Designing an antibody Fv against an RhsC domain protein

The target is an RhsC domain protein from Enterobacteriaceae: MGRLRTQTDAAGRTTEYSPDVVTGLITRITTPDGRASAFYYNHHSQLTSATGPDGLEIRREYDEWGL

The starting Fv, with each chain numbered sequentially, is: VH: QVQLVQSGAEVKKPGASVKVSCKASGYSPDLYFINWMRQAPGQGLEWMGWILEDLGLTTYADKFQGRVTFTLDTSISTAYMELSRLRSDDTAVYYCARSKLGRVSDQAFGIWGQGTLVTVSS VL: DVVMTQSPLSLPVTLGQPASISCRSSQSLVDDYGDTYLHWYLQKPGQSPQLLIYEVSNRASGVPDRFSGSGSGTDFTLKISRVEAEDVGVYYCMQDRFWPYTFGQGTKLEIK

A model of the two together, with the target as the first chain:
Amino acid sequence: MGRLRTQTDAAGRTTEYSPDVVTGLITRITTPDGRASAFYYNHHSQLTSATGPDGLEIRREYDEWGL
Amino acid sequence: QVQLVQSGAEVKKPGASVKVSCKASGYSPDLYFINWMRQAPGQGLEWMGWILEDLGLTTYADKFQGRVTFTLDTSISTAYMELSRLRSDDTAVYYCARSKLGRVSDQAFGIWGQGTLVTVSS
Amino acid sequence: DVVMTQSPLSLPVTLGQPASISCRSSQSLVDDYGDTYLHWYLQKPGQSPQLLIYEVSNRASGVPDRFSGSGSGTDFTLKISRVEAEDVGVYYCMQDRFWPYTFGQGTKLEIK
């Protein structure tokens, strides 16, 4: 489990940021309405894919030089 | 390297809507929040919310909830802010600025657009 | 909303002399993990704001080392060790621990 960070609005509603415990990179964002996005990284800390709350997915590919 | 380039100045009447664009130039494999701020003449800065690049996750400041909508056209690397039911006190320079999706301790607003003056007058 | 209060609001400074700007937040900006959500921006005349200092004391890329930040919890300070003509503008502190993100009122720095 990563360290959890939250941001809270004036109404007491929270957005949760779930970082990876080793790298500190954000792996998940959950808004107060329960909608969530997930983020994945290689071990060079480069984003490789992300998934939005509606199933939208993005991907990034890198060569051996990280490009 | 990356620049944020906003659309040009607009003059609107009360009750109308305005849509400001913010185009990212240059390539980056990272994702960014596109934050929107405004600055009324002679006033300070006011945060309106953000949209998460590509995925479209949004947050709106309570003051603007119901009047502002953020959207994306990822095919042209452009974010939009639309403000409806305009009033004269919506006259301001509107800025986009990005913050990086990354570590929890990432930088605040490192790159800003040039600003878009929106004037609301009868 | 978290209120960010800057002092002074107007700061005339003699060229080459030090300057100091205070920012106070109505709530603690440090989280349970020790991260502090306080940033400084400079808006030069006719320009967009630019990031100077992030997370209290870290200079953004390209910012001269005459700029420094300090503070903890609710009380923060931006210092310029030797003011230069290019430093003229309005300085804002900003917090992003709580929504909405909020800015101080601004401190206008002028050369007298």

Every structure and outcome here is computed, and nothing has been measured.

The first round pairs heavy-chain G102I in CDR-H3 with light-chain W99N in CDR-L3. Gly102 makes a backbone hydrogen bond with target Ile26, while Trp99 covers target Gln7, Asp9 and Thr15. Predicted binding is about the same, so we keep the starting design. The isoleucine trades the bond for contact with target Leu25, and the asparagine retains only Asp9. A new salt bridge from light-chain Asp96 to target Arg5 may compensate.

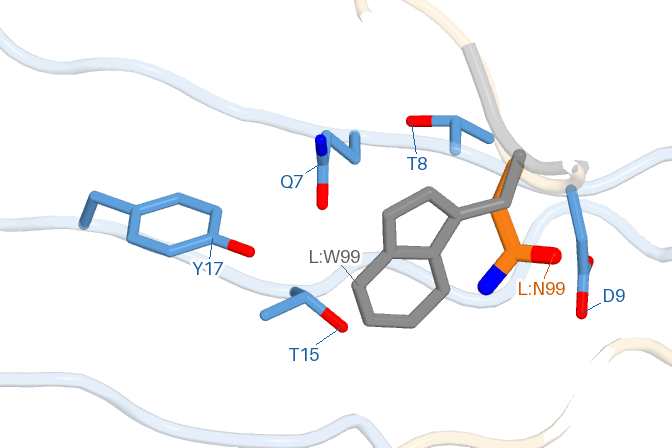
Light-chain W99N, with the old side chain gray, the new one orange, and target residues including Gln7, Asp9 and Thr15 blue. Here and below, any dashes link polar atoms that lie close in one sampled model; some don't hold up in repeat predictions, and the text doesn't count them.

Next come heavy-chain P29N in CDR-H1 and L52W in CDR-H2. Pro29 touches target Arg60 and Tyr62, and Leu52 rests on target Phe39. This variant is predicted to bind far worse. It cannot be placed reliably on the target, so contacts offer no explanation.

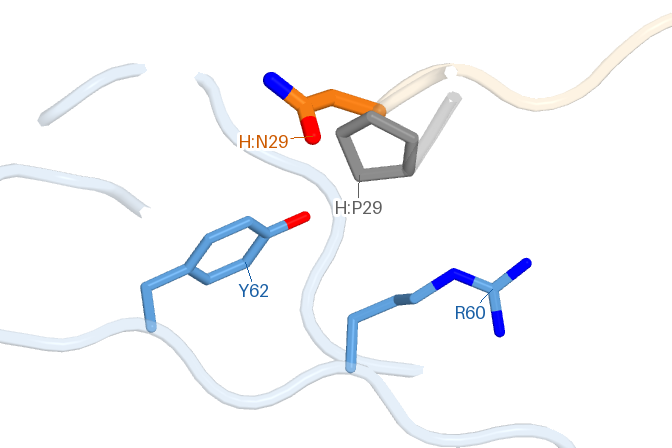
Heavy-chain P29N, laid onto the earlier pose, beside target Arg60 and Tyr62.

Round three is heavy-chain D54W in CDR-H2, where aspartate touches target Ile58 and forms a salt bridge with target Arg60. The prediction hardly moves. Tryptophan keeps Ile58 but loses the bridge, suggesting that this charge pair is dispensable.

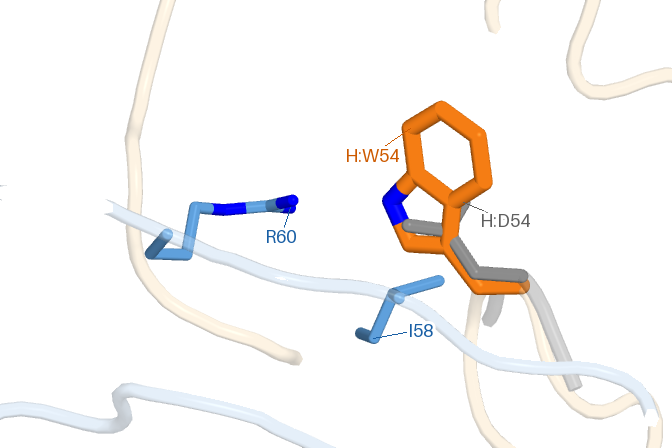
Heavy-chain D54W beside target Ile58 and Arg60.

Now take heavy-chain L31F in CDR-H1 with V104I in CDR-H3. Leu31 sits against target Phe39, Leu47 and Ile58, and Val104 against target Arg5 and Ile26. The pair is predicted to bind about as well as the start. Phenylalanine exchanges Phe39 for target Ala50 and Arg60, and isoleucine adds target Tyr17, so extra contact need not bring a gain.

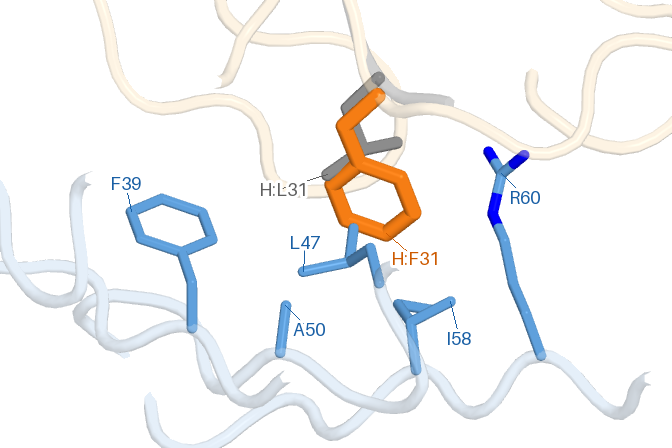
Heavy-chain L31F among target Phe39, Leu47, Ile58 and Arg60.

Light-chain F98H changes a CDR-L3 residue that only grazes target Thr8. Predicted binding stays level. Histidine just brushes target Gln7, so probably neither ring contributes much directly.

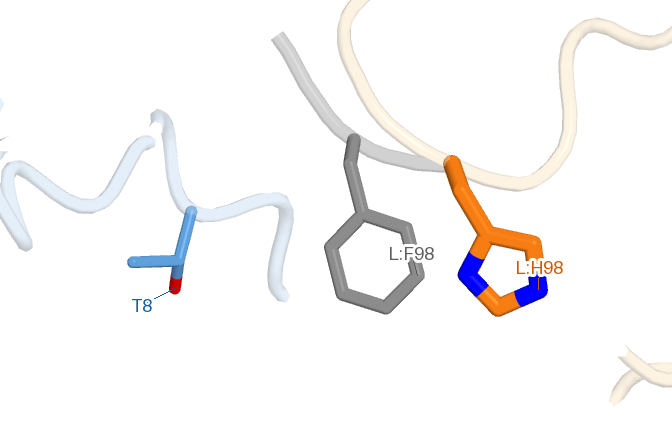
Light-chain F98H near target Thr8.

Round six combines heavy-chain L101Y in CDR-H3 with light-chain Y101Q in CDR-L3. The leucine touches target Ile26 and Phe39, and the light-chain tyrosine hydrogen-bonds to target Gln7. We see no real change in predicted binding. The new tyrosine adds target Ile29 and a hydrogen bond to target Tyr41, but the glutamine scarcely reaches Gln7 and neighbouring CDR-H3 residues lose hydrogen bonds. Gains and losses may cancel.

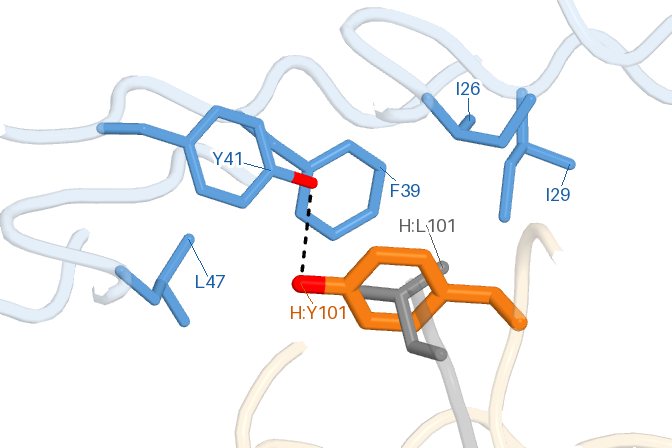
Heavy-chain L101Y among target Ile26, Ile29, Phe39 and Tyr41.

Light-chain D96S alters a CDR-L3 residue whose backbone bonds to target Gln7. The variant is predicted to bind much as before. Serine makes no lasting contact, which suggests the bond matters little in this setting.

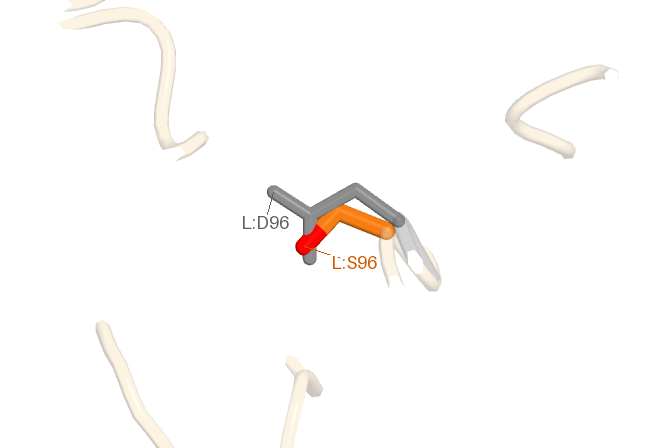
Light-chain D96S, with the old binder laid onto the new pose and no target residue close enough to draw.

Round eight, still built on the start, is light-chain W99L. The tryptophan hydrogen-bonds to target Gln7 and lies across it, Asp9 and Thr15. This substitution is predicted to bind better, giving the best design so far. Leucine keeps Gln7 and Asp9 and makes a backbone-to-backbone hydrogen bond with target Thr8, while light-chain Asp96 gains a salt bridge to target Arg5. A smaller side chain may let the loop approach the strand. Asparagine brought no gain in round one, so hydrophobic character may matter too, though a second substitution clouds that comparison.

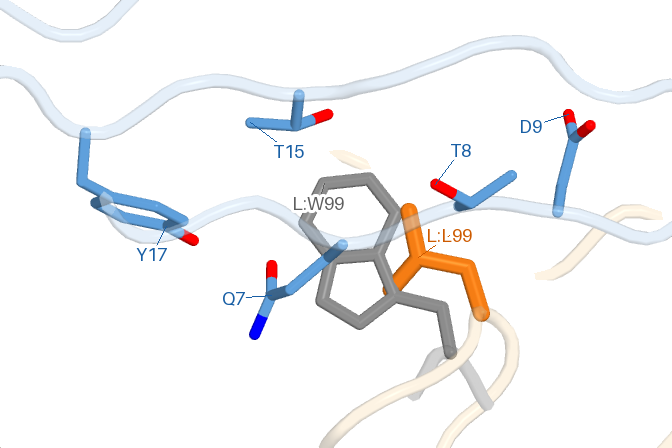
Light-chain W99L beside target Gln7, Thr8, Asp9 and Thr15.

With that leucine carried forward, we come to heavy-chain Q107M in CDR-H3 and light-chain D96S. Gln107 hydrogen-bonds to target Arg5, and Asp96 engages both Arg5 and target Gln7. The pair is predicted to bind better, and both are kept. Methionine settles on target Tyr17, joined by heavy-chain Val104. Serine retains the backbone bond to Gln7, and light-chain Asp31 now pairs with Arg5. A flexible, nonpolar side chain plausibly suits the tyrosine ring, but neither substitution is tested alone in this background.

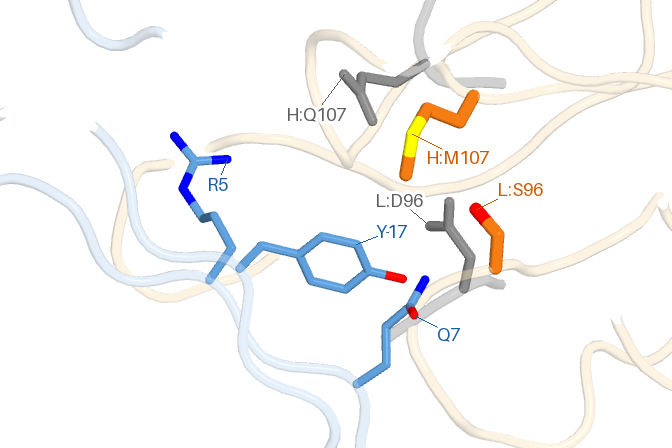
Light-chain D96S and heavy-chain Q107M around target Arg5, Gln7 and Tyr17.

Round ten brings light-chain D35E in CDR-L1 and Y101W. Asp35 forms a salt bridge with target Arg5, and Tyr101 leans on and bonds to target Gln7. Against the best design so far, predicted binding is far worse. Both replacements preserve those interactions, yet heavy-chain Leu55 loses target Phe39, Ala50 and Ile58. Perhaps the added bulk shifts the whole Fv.

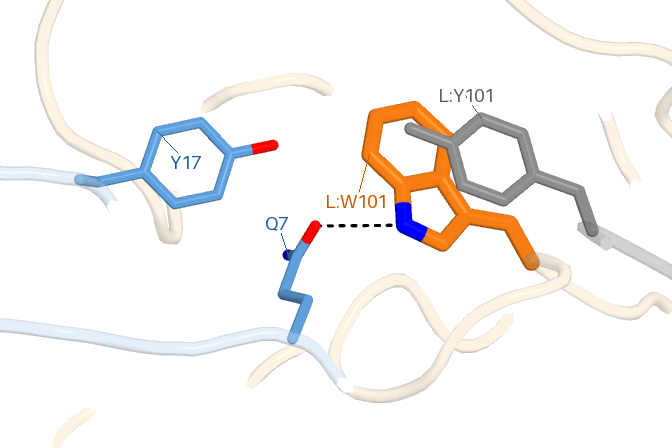
Light-chain Y101W beside target Gln7 and Tyr17.

Consider heavy-chain P29Y with L57I. The Pro29 backbone bonds to target Arg60, while Leu57 in CDR-H2 spans target Ile29, Thr31, Arg35, Ala36 and Pro53. The result is predicted to bind much worse. Tyrosine keeps the bond and adds packing against Arg60 and target Tyr62, but isoleucine holds only Ile29 and Pro53. Branching nearer the backbone may fit this patch poorly, although losing the rigid proline could also hurt.

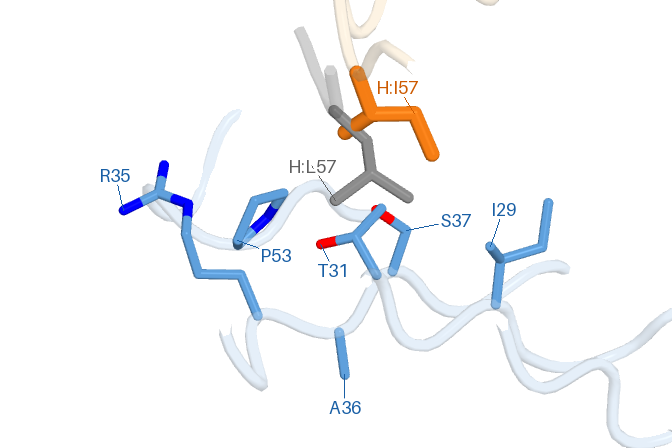
Heavy-chain L57I among target Ile29, Thr31, Arg35, Ala36 and Pro53.

Round twelve joins heavy-chain L52M, at target Phe39, with light-chain L99V, at target Gln7, Thr8 and Asp9. Far worse binding is predicted. Methionine still touches Phe39 and valine still touches Gln7 and Asp9, but the backbone bond to Thr8 disappears. That loss is a plausible cause, though the methionine may share the blame.

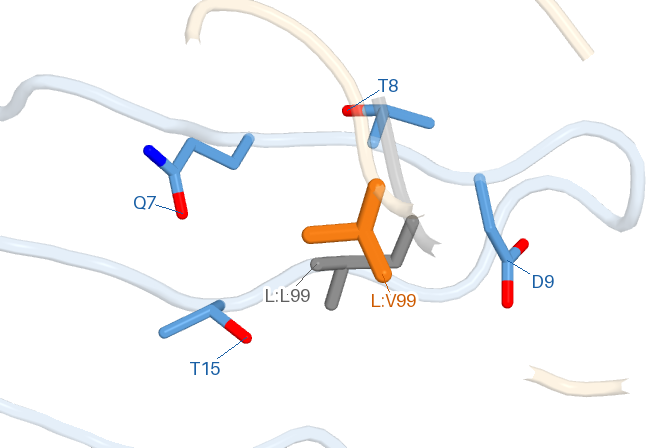
Light-chain L99V beside target Gln7, Thr8 and Asp9.

Light-chain F98Y and L99F change neighbours: Phe98 skims target Thr8, and Leu99 bonds to it while touching Gln7 and Asp9. This variant too is predicted to bind far worse. Local contacts survive, but heavy-chain Leu57 loses target Ala36 and Pro53. Larger side chains here may disturb packing some distance away.

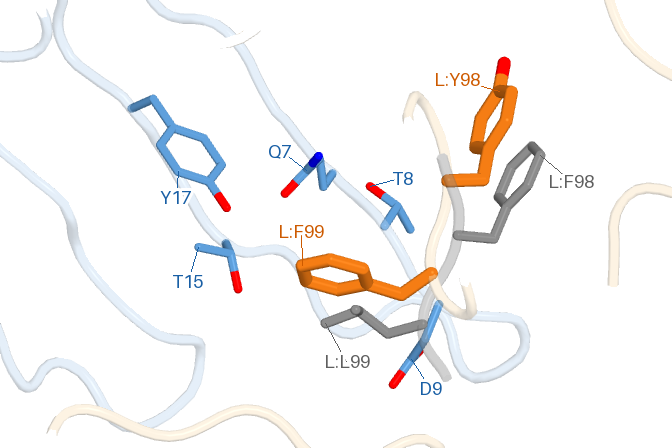
Light-chain L99F and F98Y near target Gln7, Thr8 and Asp9.

Next are heavy-chain L57V and V104A. Leu57 covers the patch around target Ile29 and Pro53, and Val104 touches target Arg5 and Tyr17. Predicted binding falls steeply. Val57 reaches only Pro53, while Ala104 keeps Arg5 and swaps Tyr17 for target Ile26. Either shortened side chain could leave its site underfilled.

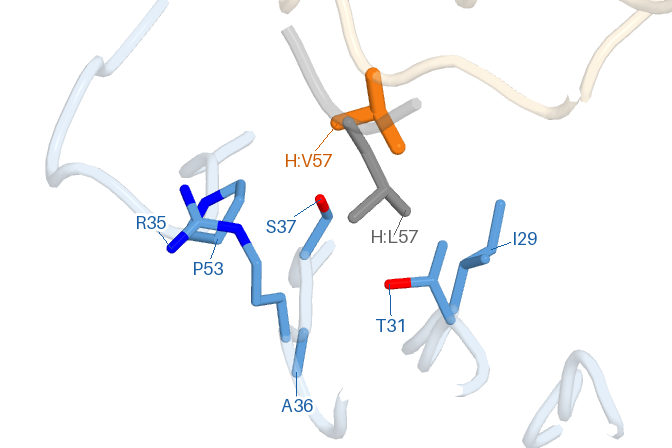
Heavy-chain L57V among target Ile29, Thr31, Arg35, Ala36 and Pro53.

Round fifteen combines heavy-chain L55F in CDR-H2 with M107N. Leu55 lies against target Phe39, Ala50, Thr51, Gly52 and Ile58, and Met107 against target Tyr17. The pair is predicted to bind worse. Phenylalanine touches more of the target, but asparagine leaves Tyr17 and hardly reaches target Gln7. Lost nonpolar packing is a likely cost, though the new ring might also crowd its site.

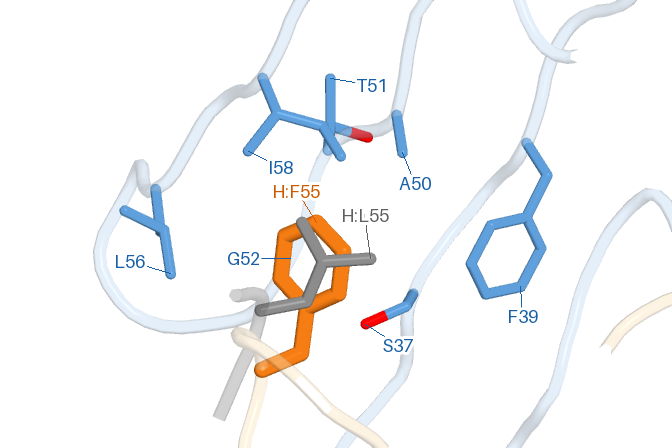
Heavy-chain L55F among target Phe39, Ala50, Thr51, Gly52 and Ile58.

Then we have heavy-chain L31I with light-chain S96N. Leu31 touches target Phe39, Leu47 and Ile58, and the Ser96 backbone bonds to target Gln7. This design is predicted to bind better, and both substitutions stay. Isoleucine keeps Phe39 and Leu47 but drops Ile58, and asparagine makes the same backbone bond. The contacts do not explain the gain.

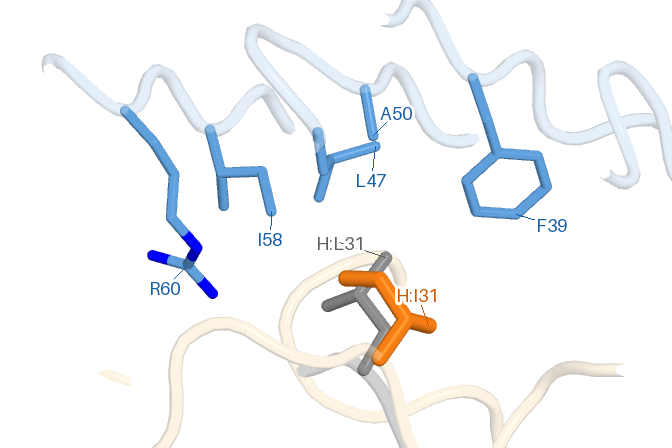
Heavy-chain L31I among target Phe39, Leu47 and Ile58.

That is the best design overall, predicted to bind far better than the start. It carries heavy-chain L31I and Q107M with light-chain D96N and W99L: VH: QVQLVQSGAEVKKPGASVKVSCKASGYSPDIYFINWMRQAPGQGLEWMGWILEDLGLTTYADKFQGRVTFTLDTSISTAYMELSRLRSDDTAVYYCARSKLGRVSDMAFGIWGQGTLVTVSS VL: DVVMTQSPLSLPVTLGQPASISCRSSQSLVDDYGDTYLHWYLQKPGQSPQLLIYEVSNRASGVPDRFSGSGSGTDFTLKISRVEAEDVGVYYCMQNRFLPYTFGQGTKLEIK

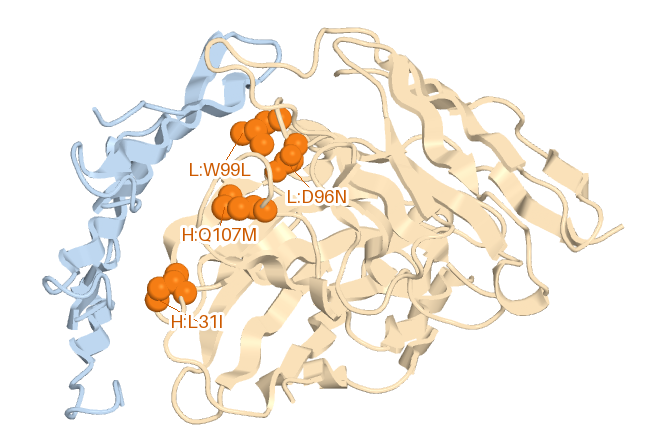
The final complex, with the target pale blue, the binder pale orange and the changed side chains as orange spheres.

So what does this target want? The predictions favor nonpolar heavy-chain side chains across its strands: Ile31, Leu52, Leu55 and Leu101 around target Phe39, Leu57 between target Ile29 and Pro53, and Val104 and Met107 on target Tyr17. From the light chain, they favor Leu99 with its backbone bonded to target Thr8, the only gain traced to a single substitution. The preferred model also has acidic light-chain Asp31 and Asp35 at target Arg5, and hydrogen bonds to target Gln7 from light-chain Tyr101 and the backbone of Asn96.

The warnings are less certain, because all come from paired substitutions. In the heavy chain, the predictions argue against replacing Pro29 or Leu52, putting isoleucine or valine at 57, or placing a short polar residue at 107. In the light chain, they discourage exchanging Leu99 for valine or phenylalanine, and adding bulk at 35 and 101 together.